# Reading a nanobody interface on a bacterial DUF86 protein

The target is a DUF86 domain-containing protein from bacteria. The site that concerns us is a mostly helical surface, where hydrophobic side chains lie alongside charged and polar ones.

Target sequence: MQPEERDPAYLWDMLIVARSVVEFTHDITRDAFLSDNRDAEIIRLAVERKLEILGEAARRVSPHFRETHPEIPRAQIIGLRNLISHEYDRVDHERIYAIAREEAPQLIALLEPLIPPLPPTEDD

Starting nanobody (VHH) sequence: EVQLVESGGRLVRTGGSLRLSCAASGDLFNVFAMGWFRQAPGKEREVVAEISDTLGVTWHADFVKGRFTISRDNAKNTVYLQMNSLKPEDTAVYYCAAGRWGRDRSRYSHWGQGTQVTVSS

In silico complex, binder last:
């Protein structure tokens, strides 16, 4: 199997995870997301874990994909884990919120045309 | 304080190419996106392209898609607009802006002085 034959699975992982990040933050305001309480902490940790998974999926896409789709900011996506390692810094959480609300929807729009149609239902 | 310095605007012929640059400096703490806007005589300032700060995702307005490309040099906090296949309709003052993502000038709090692009027949 050529390495690029696995790219659709990694792109699917990126897309699903990016959609989760958007959905997890859909109903929370910036101030609520940054607040010092348990509900906000749970959402922040969930988003942070999803961003780590996003970076890992991006790391696994083939050199062929990198060469043919330079519009996908692979290096920046892989580097998300560096932002997460500073979670005690209030700036980092605000930037994580901005990624979730403002940048992730645009990444989804870039990924959707690159990915095969959704798999059929089990009744297929 | 954020400072944005545009350069590269000049007179070019129809069909020509031009690259605009915008150097950002100062306190970039609350900068989550950078973009290019333009304002033609008698028109409102309109968004041309945007690039997000962390992921580097880009967006281009339909009237420039395929002809203009926004890009960024992460090492130098510099954003570029590569403009190809220029038309007289592209004549405008081009502004670099920094702020938040949103395709709307109200999302952008910092602006350069503008650079004039003139496309002649």
């Amino acid at each position: 199997m050529q390495p690029e034959e696995r790219d659709p699975a990694y792109l699917w992982d990126m897309l699903i995870v990016a959609r989760s990040v958007v959905e997890f933050t859909h109903d929370i305001t910036r101030d609520a997301f940054l607040s010092d309480n348990r509900d906000a902490e749970i959402i922040r940790l969930a988003v942070e874990r999803k961003l780590e998974i996003l970076g890992e999926a991006a790391r696994r896409v083939s050199p062929h994909f990198r060469e043919t789709h330079p519009e996908i900011p692979r290096a920046q996506i892989i580097g998300l884990r560096n932002l997460i390692s500073h979670e005690y810094d209030r700036v980092d959480h605000e930037r994580i919120y901005a990624i979730a609300r403002e940048e992730a929807p645009q990444l989804i729009a870039l990924l959707e045309p690159l990915i095969p149609p959704l798999p059929p239902t089990e009744d297929d | 304080e954020v400072q944005l310095v545009e350069s590269g605007g000049r007179l070019v012929r129809t069909g020509g190419s031009l690259r605009l640059s915008c150097a950002a400096s100062g306190d970039l703490f609350n900068v989550f996106a950078m973009g290019w806007f333009r304002q033609a005589p008698g028109k409102e300032r309109e968004v041309v392209a945007e690039i997000s700060d962390t992921l580097g995702v880009t967006w281009h307005a339909d009237f420039v898609k395929g002809r203009f490309t926004i890009s960024r040099d992460n090492a130098k906090n510099t954003v570029y607009l590569q403009m190809n296949s220029l038309k007289p309709e592209d004549t405008a003052v081009y502004y670099c802006a920094a702020g938040r993502w949103g395709r709307d000038r109200s999302r952008y709090s910092h602006w350069g002085q503008g650079t004039q692009v003139t496309v002649s027949s």

Every structure and outcome here comes from computation, so each verdict is a prediction and none is a laboratory measurement. Residues are numbered sequentially along each chain, without an antibody numbering scheme.

The target offers hydrophobic residues such as I77, L80, I99, L107 and L110, the acidic E94, E102 and E103, and the basic R95. The nanobody meets them with its three binding loops, CDR1, CDR2 and CDR3. Each variant carries one mutation in the nanobody and is compared with the baseline, meaning the best design so far.

## L55→K

L55, in the nanobody's CDR2, rests against target I77, L80 and E103, and its backbone hydrogen-bonds to E103. What happens when it becomes a lysine?

The variant is predicted to bind worse, and the baseline stays. No reliable pose emerges, so the reason has to be inferred: lysine might attract the glutamate, but placing its charge against I77 and L80 probably costs more than that gains.

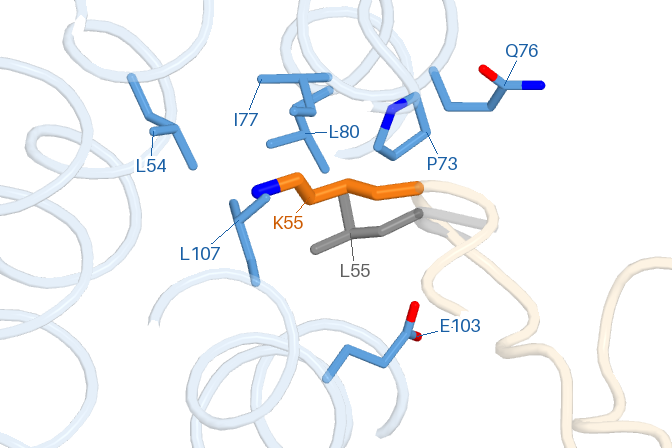
L55→K laid onto the baseline's pose, with the old side chain in gray, the new one in orange, and target residues including I77, L80 and E103 in blue. In every panel, a dashed line is a polar contact in that particular model; the text follows the consensus of the predictions, so the two can differ.

## T54→L

Next door, T54 touches target I99 and hydrogen-bonds to target E103 through both backbone and side chain. How does a larger, purely hydrophobic leucine fare?

It is predicted to bind more weakly and is set aside. Its placement on the target is uncertain, but leucine has no hydroxyl, and losing the side-chain bond to E103 is a likely cause.

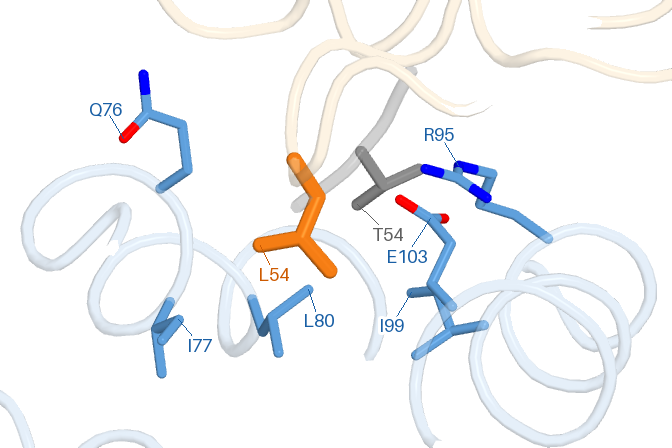
T54→L with target residues including L80, I99 and E103.

## S52→H

S52, also in CDR2, lies against target E103 and hydrogen-bonds to it. Histidine can donate a hydrogen bond too, so what does the exchange do?

The nanobody is predicted to bind worse, and serine stays. The modelled complex is too uncertain to show new contacts. A bulky ring may be unable to present its donor where the small serine holds its hydroxyl.

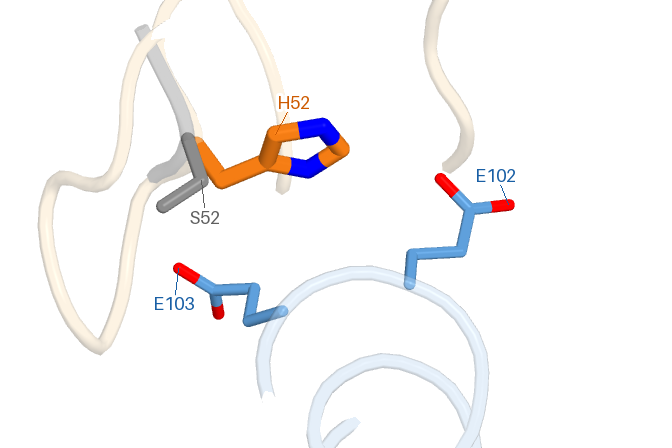
S52→H beside target E102 and E103.

## L55→W

Return to the nanobody's L55 and its contacts with target I77, L80 and E103. What if tryptophan offers them a much broader hydrophobic surface?

This variant is predicted to bind more weakly, so leucine remains. There is no dependable pose to inspect. Shape may matter here as well as hydrophobicity, since a rigid, flat ring system cannot settle among other side chains as leucine does.

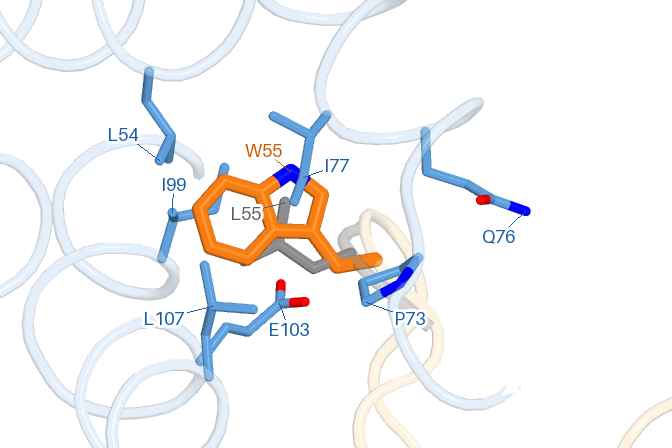
L55→W among target residues including P73, I77, E103 and L107.

## R100→D

In CDR3, R100 only grazes target E102. What follows from reversing its charge with aspartate?

The variant is predicted to bind worse and is dropped. It has no well-defined pose, but electrostatics suggests a reason. Charges act beyond touching distance, and an aspartate near E102 would turn attraction into repulsion.

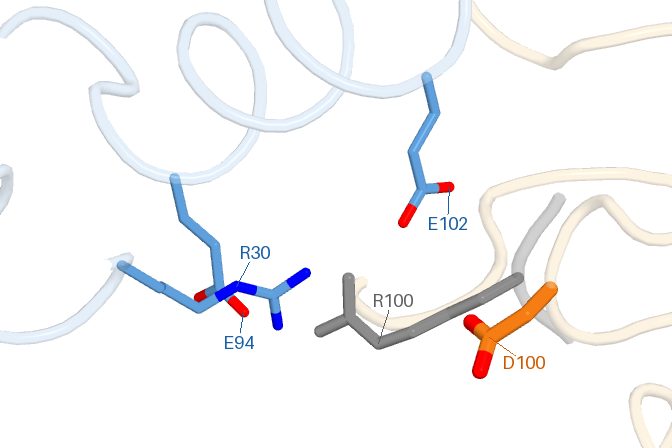
R100→D with target R30, E94 and E102.

## T54→K

The nanobody's T54 sits against target I99 and gives a hydrogen bond to the acidic E103. How does a positively charged lysine compare?

With lysine, the design is predicted to bind more weakly, and the baseline holds. Its contacts cannot be read with confidence. The amine sits at the end of a long, flexible chain and probably cannot stand in for a hydroxyl held close to the backbone.

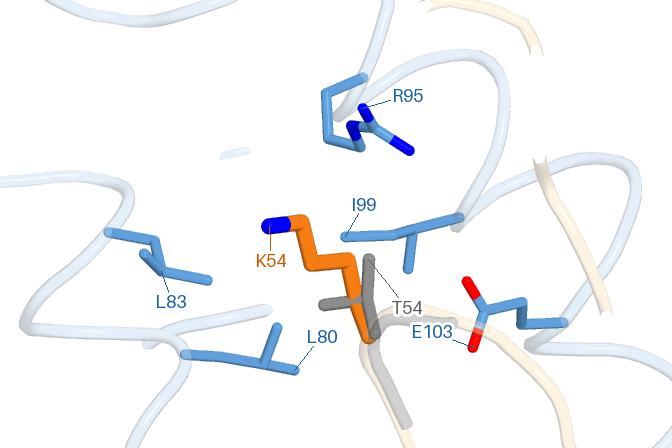
T54→K near target residues including R95, I99 and E103.

## T54→A

Suppose the same threonine, with its contacts to target I99 and E103, shrinks to alanine. What does a smaller side chain do?

This variant is also predicted to bind worse and is not kept. Although its pose is unresolved, excess bulk can hardly be the cause. The result points toward what alanine lacks: the hydroxyl, and perhaps some contact with I99.

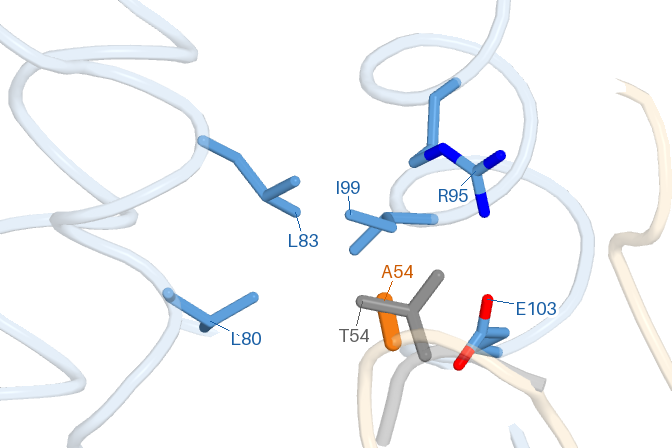
T54→A with target L80, L83, R95, I99 and E103.

## L55→Y

The nanobody's L55 touches both hydrophobic and acidic target residues, namely I77, L80 and E103. How does tyrosine, a ring tipped with a hydroxyl, suit that mixture?

The tyrosine variant is predicted to bind more weakly, leaving the baseline unchanged. No trustworthy arrangement of the complex appears. As with tryptophan, a plausible reading is that an aromatic ring fits this patch less well than a branched aliphatic chain.

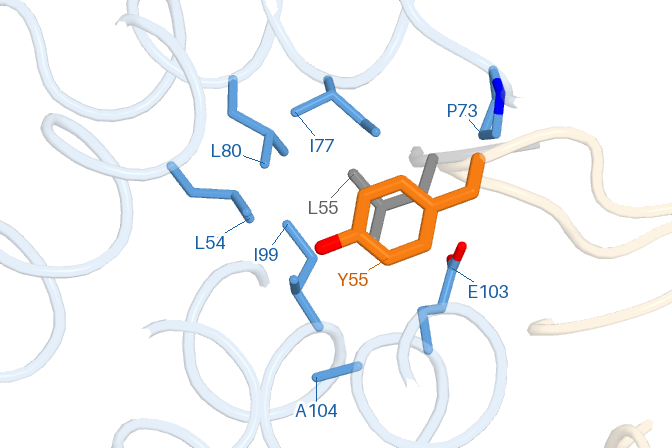
L55→Y among target residues including P73, I77, L80 and E103.

## T54→R

Arginine often pairs with carboxylates. What happens when it replaces the nanobody's T54, which bonds to target E103 and leans on I99?

The result is a design predicted to bind worse, so threonine stays. The pose is again in doubt. Arginine's donors probably lie too far from the backbone to reproduce threonine's short reach to E103.

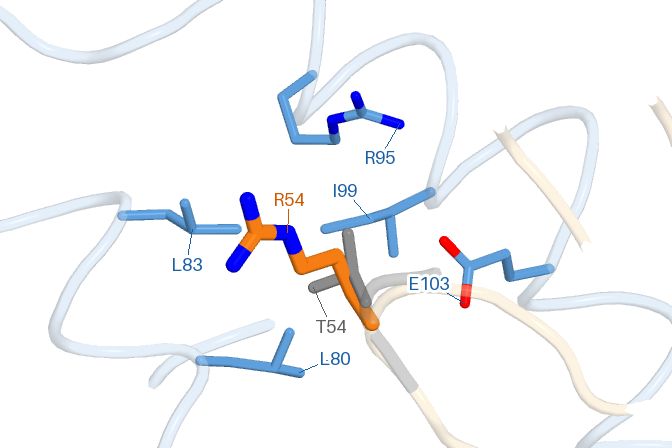
T54→R near target residues including L80, R95, I99 and E103.

## V57→I

V57, in CDR2, lies against target Q106, L107 and L110. Isoleucine keeps valine's branching and adds one carbon. What difference does that make?

The variant is predicted to bind more tightly, and it becomes the baseline. I57 keeps the old contacts and also reaches P73 in a target loop, while the nanobody's L55 picks up target Q76. The extra carbon probably fills out the hydrophobic contact without disturbing the rest of CDR2.

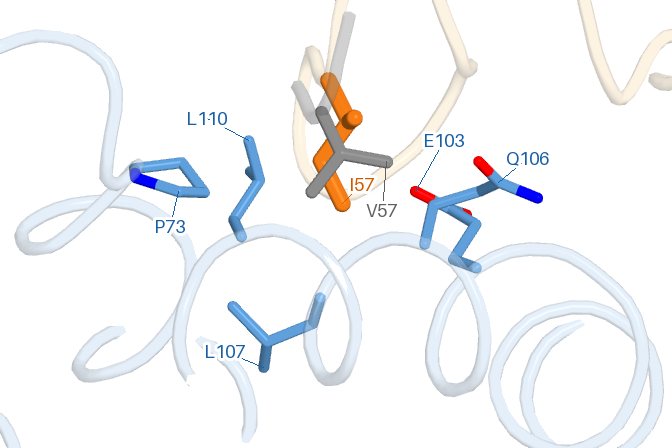
V57→I with target P73, E103, Q106, L107 and L110.

## L55→S

In this baseline, the nanobody's L55 nestles against target Q76, I77, L80 and E103. What does a small, polar serine do in its place?

It is predicted to bind far more weakly and is discarded. No credible pose is found. Serine retains the backbone group that bonds to E103, so the likely loss is leucine's hydrophobic cover over I77 and L80.

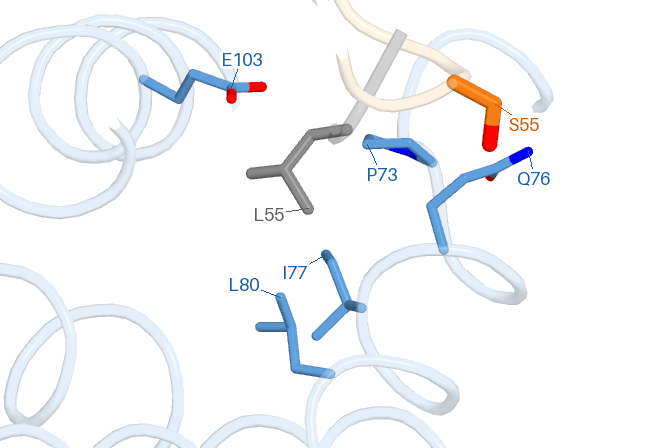
L55→S laid onto the baseline's pose, with target P73, Q76, I77, L80 and E103.

## L55→T

Threonine is branched and carries a methyl group beside its hydroxyl. How does it do in place of L55, facing target Q76, I77, L80 and E103?

This nanobody is predicted to bind far worse, and leucine is retained. With no firm pose to go on, we can only infer that threonine is too short and too polar to fill leucine's place.

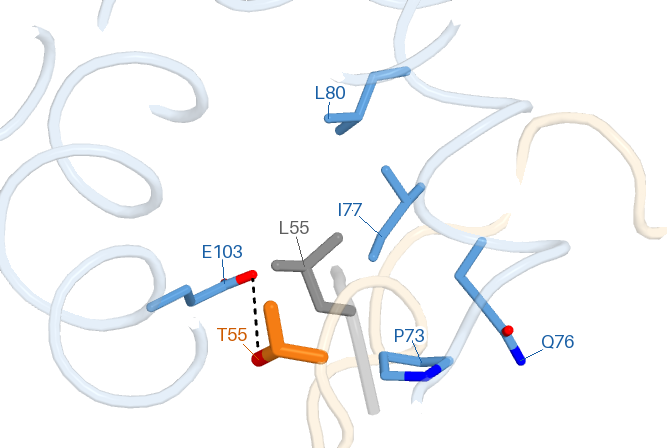
L55→T with target P73, Q76, I77, L80 and E103.

## R107→L

The nanobody's R107, in CDR3, forms a salt bridge with target E102 in the starting design but only brushes it in the current baseline. What happens with an uncharged leucine?

The variant is predicted to bind better, so the baseline now carries V57→I/R107→L. The new leucine makes no consistent contact with the target, while the nanobody's I57 gains contact with target E103. An indirect effect on loop shape is possible, but the contacts do not really explain the gain.

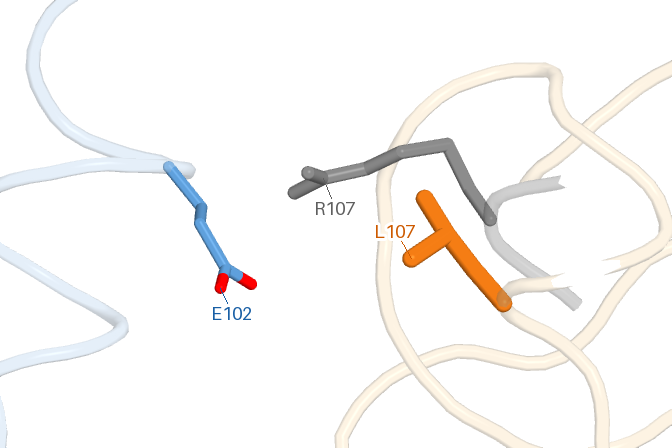
R107→L with target E102.

## F29→S

F29, in CDR1, hydrogen-bonds through its backbone to target R95. What comes of trading its large aromatic side chain for serine?

The design is predicted to bind more tightly, and F29→S joins the baseline. S29 keeps the backbone bond, and the nanobody's I57 loses its contact with target E103, neither of which accounts for the improvement. Perhaps CDR1 settles more easily without the ring.

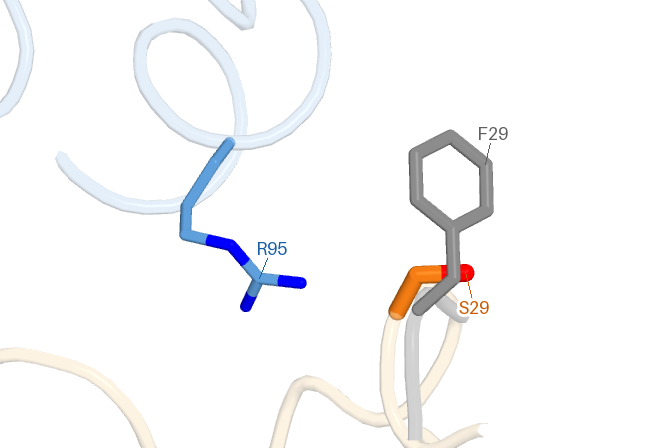
F29→S beside target R95.

## T54→H

The nanobody's T54 still touches target I99 and bonds to E103 through backbone and side chain. How does histidine, with both a ring surface and a hydrogen-bond donor, perform?

It is predicted to bind far worse and is not carried forward. H54 contacts target L80, L83 and I99 and keeps the backbone bond to E103, but the side-chain bond is gone. Broader contact apparently cannot repay that loss, a reading that fits the leucine, lysine, alanine and arginine variants too.

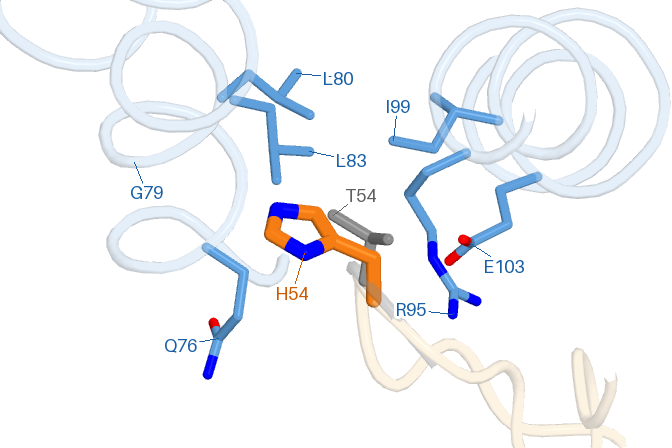
T54→H among target residues including L80, L83, I99 and E103.

## D53→E

D53, in CDR2, forms a salt bridge with target R95. Glutamate has the same charge and is one carbon longer. What should we expect?

The variant is predicted to bind far more weakly, so aspartate stays. E53 only skims target R95 and E103, and the salt bridge disappears. The nanobody's R100 also ends up near target R30, another positive charge. The bridge seems to depend on side-chain length as well as charge, and repulsion between the arginines may add to the cost.

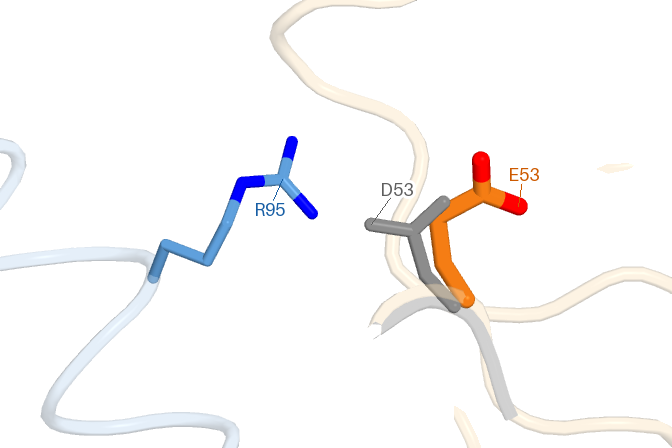
D53→E with target R95.

## F32→V

F32, in CDR1, lies across target E94, R95 and A98. What happens when valine keeps the position hydrophobic but makes it smaller?

This design is predicted to bind far worse, and the baseline stands. V32 touches target E102 in place of the ring's partners. Elsewhere, the nanobody's R100 loses a salt bridge with target E94, its D53 approaches the like-charged target E103, and its I57 gains contact with target P73. Such scattered changes suggest that the ring helps seat the whole nanobody.

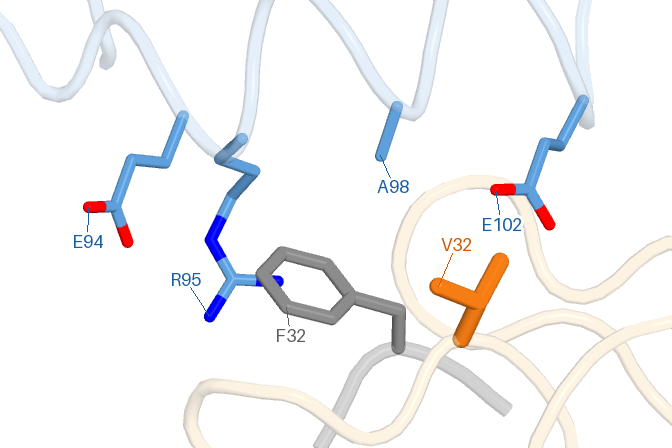
F32→V with target E94, R95, A98 and E102.

## L28→F

L28, in CDR1, makes only glancing contact with target R95. What does a phenylalanine do here?

The variant is predicted to bind about as well as the baseline, which is kept. F28 makes a backbone hydrogen bond to R95 with no evident net benefit. The side chain probably lies too far from the target for this exchange to matter much.

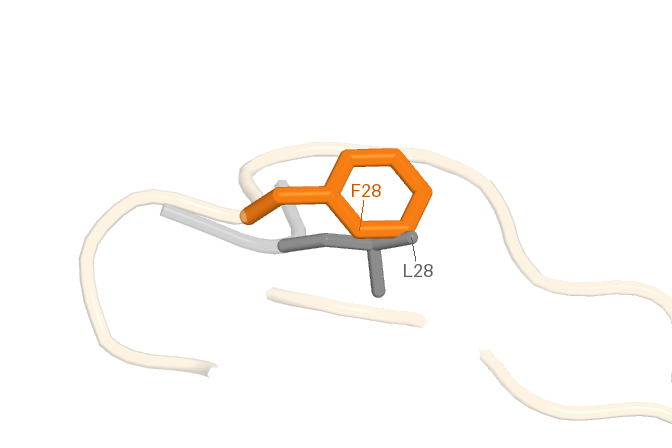
L28→F, with no target residue near enough to be drawn.

## The design with F29→S/V57→I/R107→L

The best design of the series carries F29→S/V57→I/R107→L. It is predicted to bind far better than the starting nanobody, and its interface is modelled with confidence.

Final sequence: EVQLVESGGRLVRTGGSLRLSCAASGDLSNVFAMGWFRQAPGKEREVVAEISDTLGITWHADFVKGRFTISRDNAKNTVYLQMNSLKPEDTAVYYCAAGRWGRDRSLYSHWGQGTQVTVSS

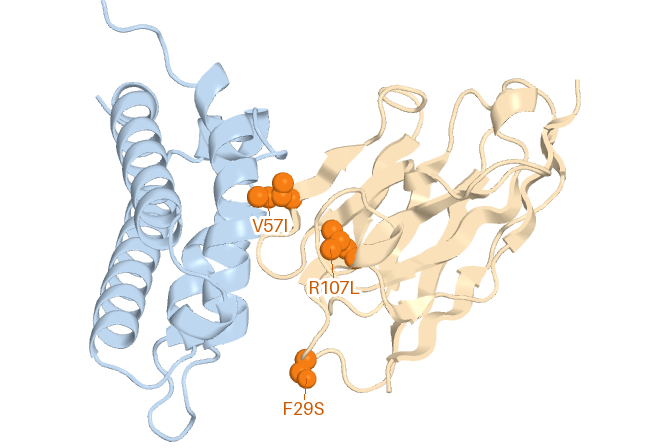
The whole final complex, with the target in pale blue, the nanobody in pale orange and the side chains of F29→S/V57→I/R107→L as orange spheres.

## What this target wants from a binder

The predictions favor a CDR2 closely fitted around target E103, with small hydroxyl side chains, S52 and T54, supplying hydrogen bonds. Beside them they favor branched aliphatic residues: L55 against target Q76, I77 and L80, and I57 against target Q106, L107 and L110. Leucine outranks every charged, aromatic or small polar replacement tried at nanobody position 55, and isoleucine outranks valine at 57.

Around target R95, the favored nanobody has the short acidic D53 for a salt bridge and the ring of F32 across target E94, R95 and A98. Its S29 and V31 bond to R95 through the backbone, and position 29 needs no large side chain. In CDR3, R100 forms salt bridges with target E94 and E102 in the final model, which argues for a positive charge there. The nanobody's W101 rests on target E102 and Q106, though no variant tests it. Leucine is preferred to arginine at nanobody position 107, for reasons the contacts leave open.

The predictions argue against giving up the binder's hydroxyls at 52 and 54, changing the shape or polarity of L55, lengthening D53, shrinking F32 or making position 100 acidic. At this site, matching a residue's charge or hydrophobicity appears to be only part of the job, because the side chain also needs the length and shape to meet its partner.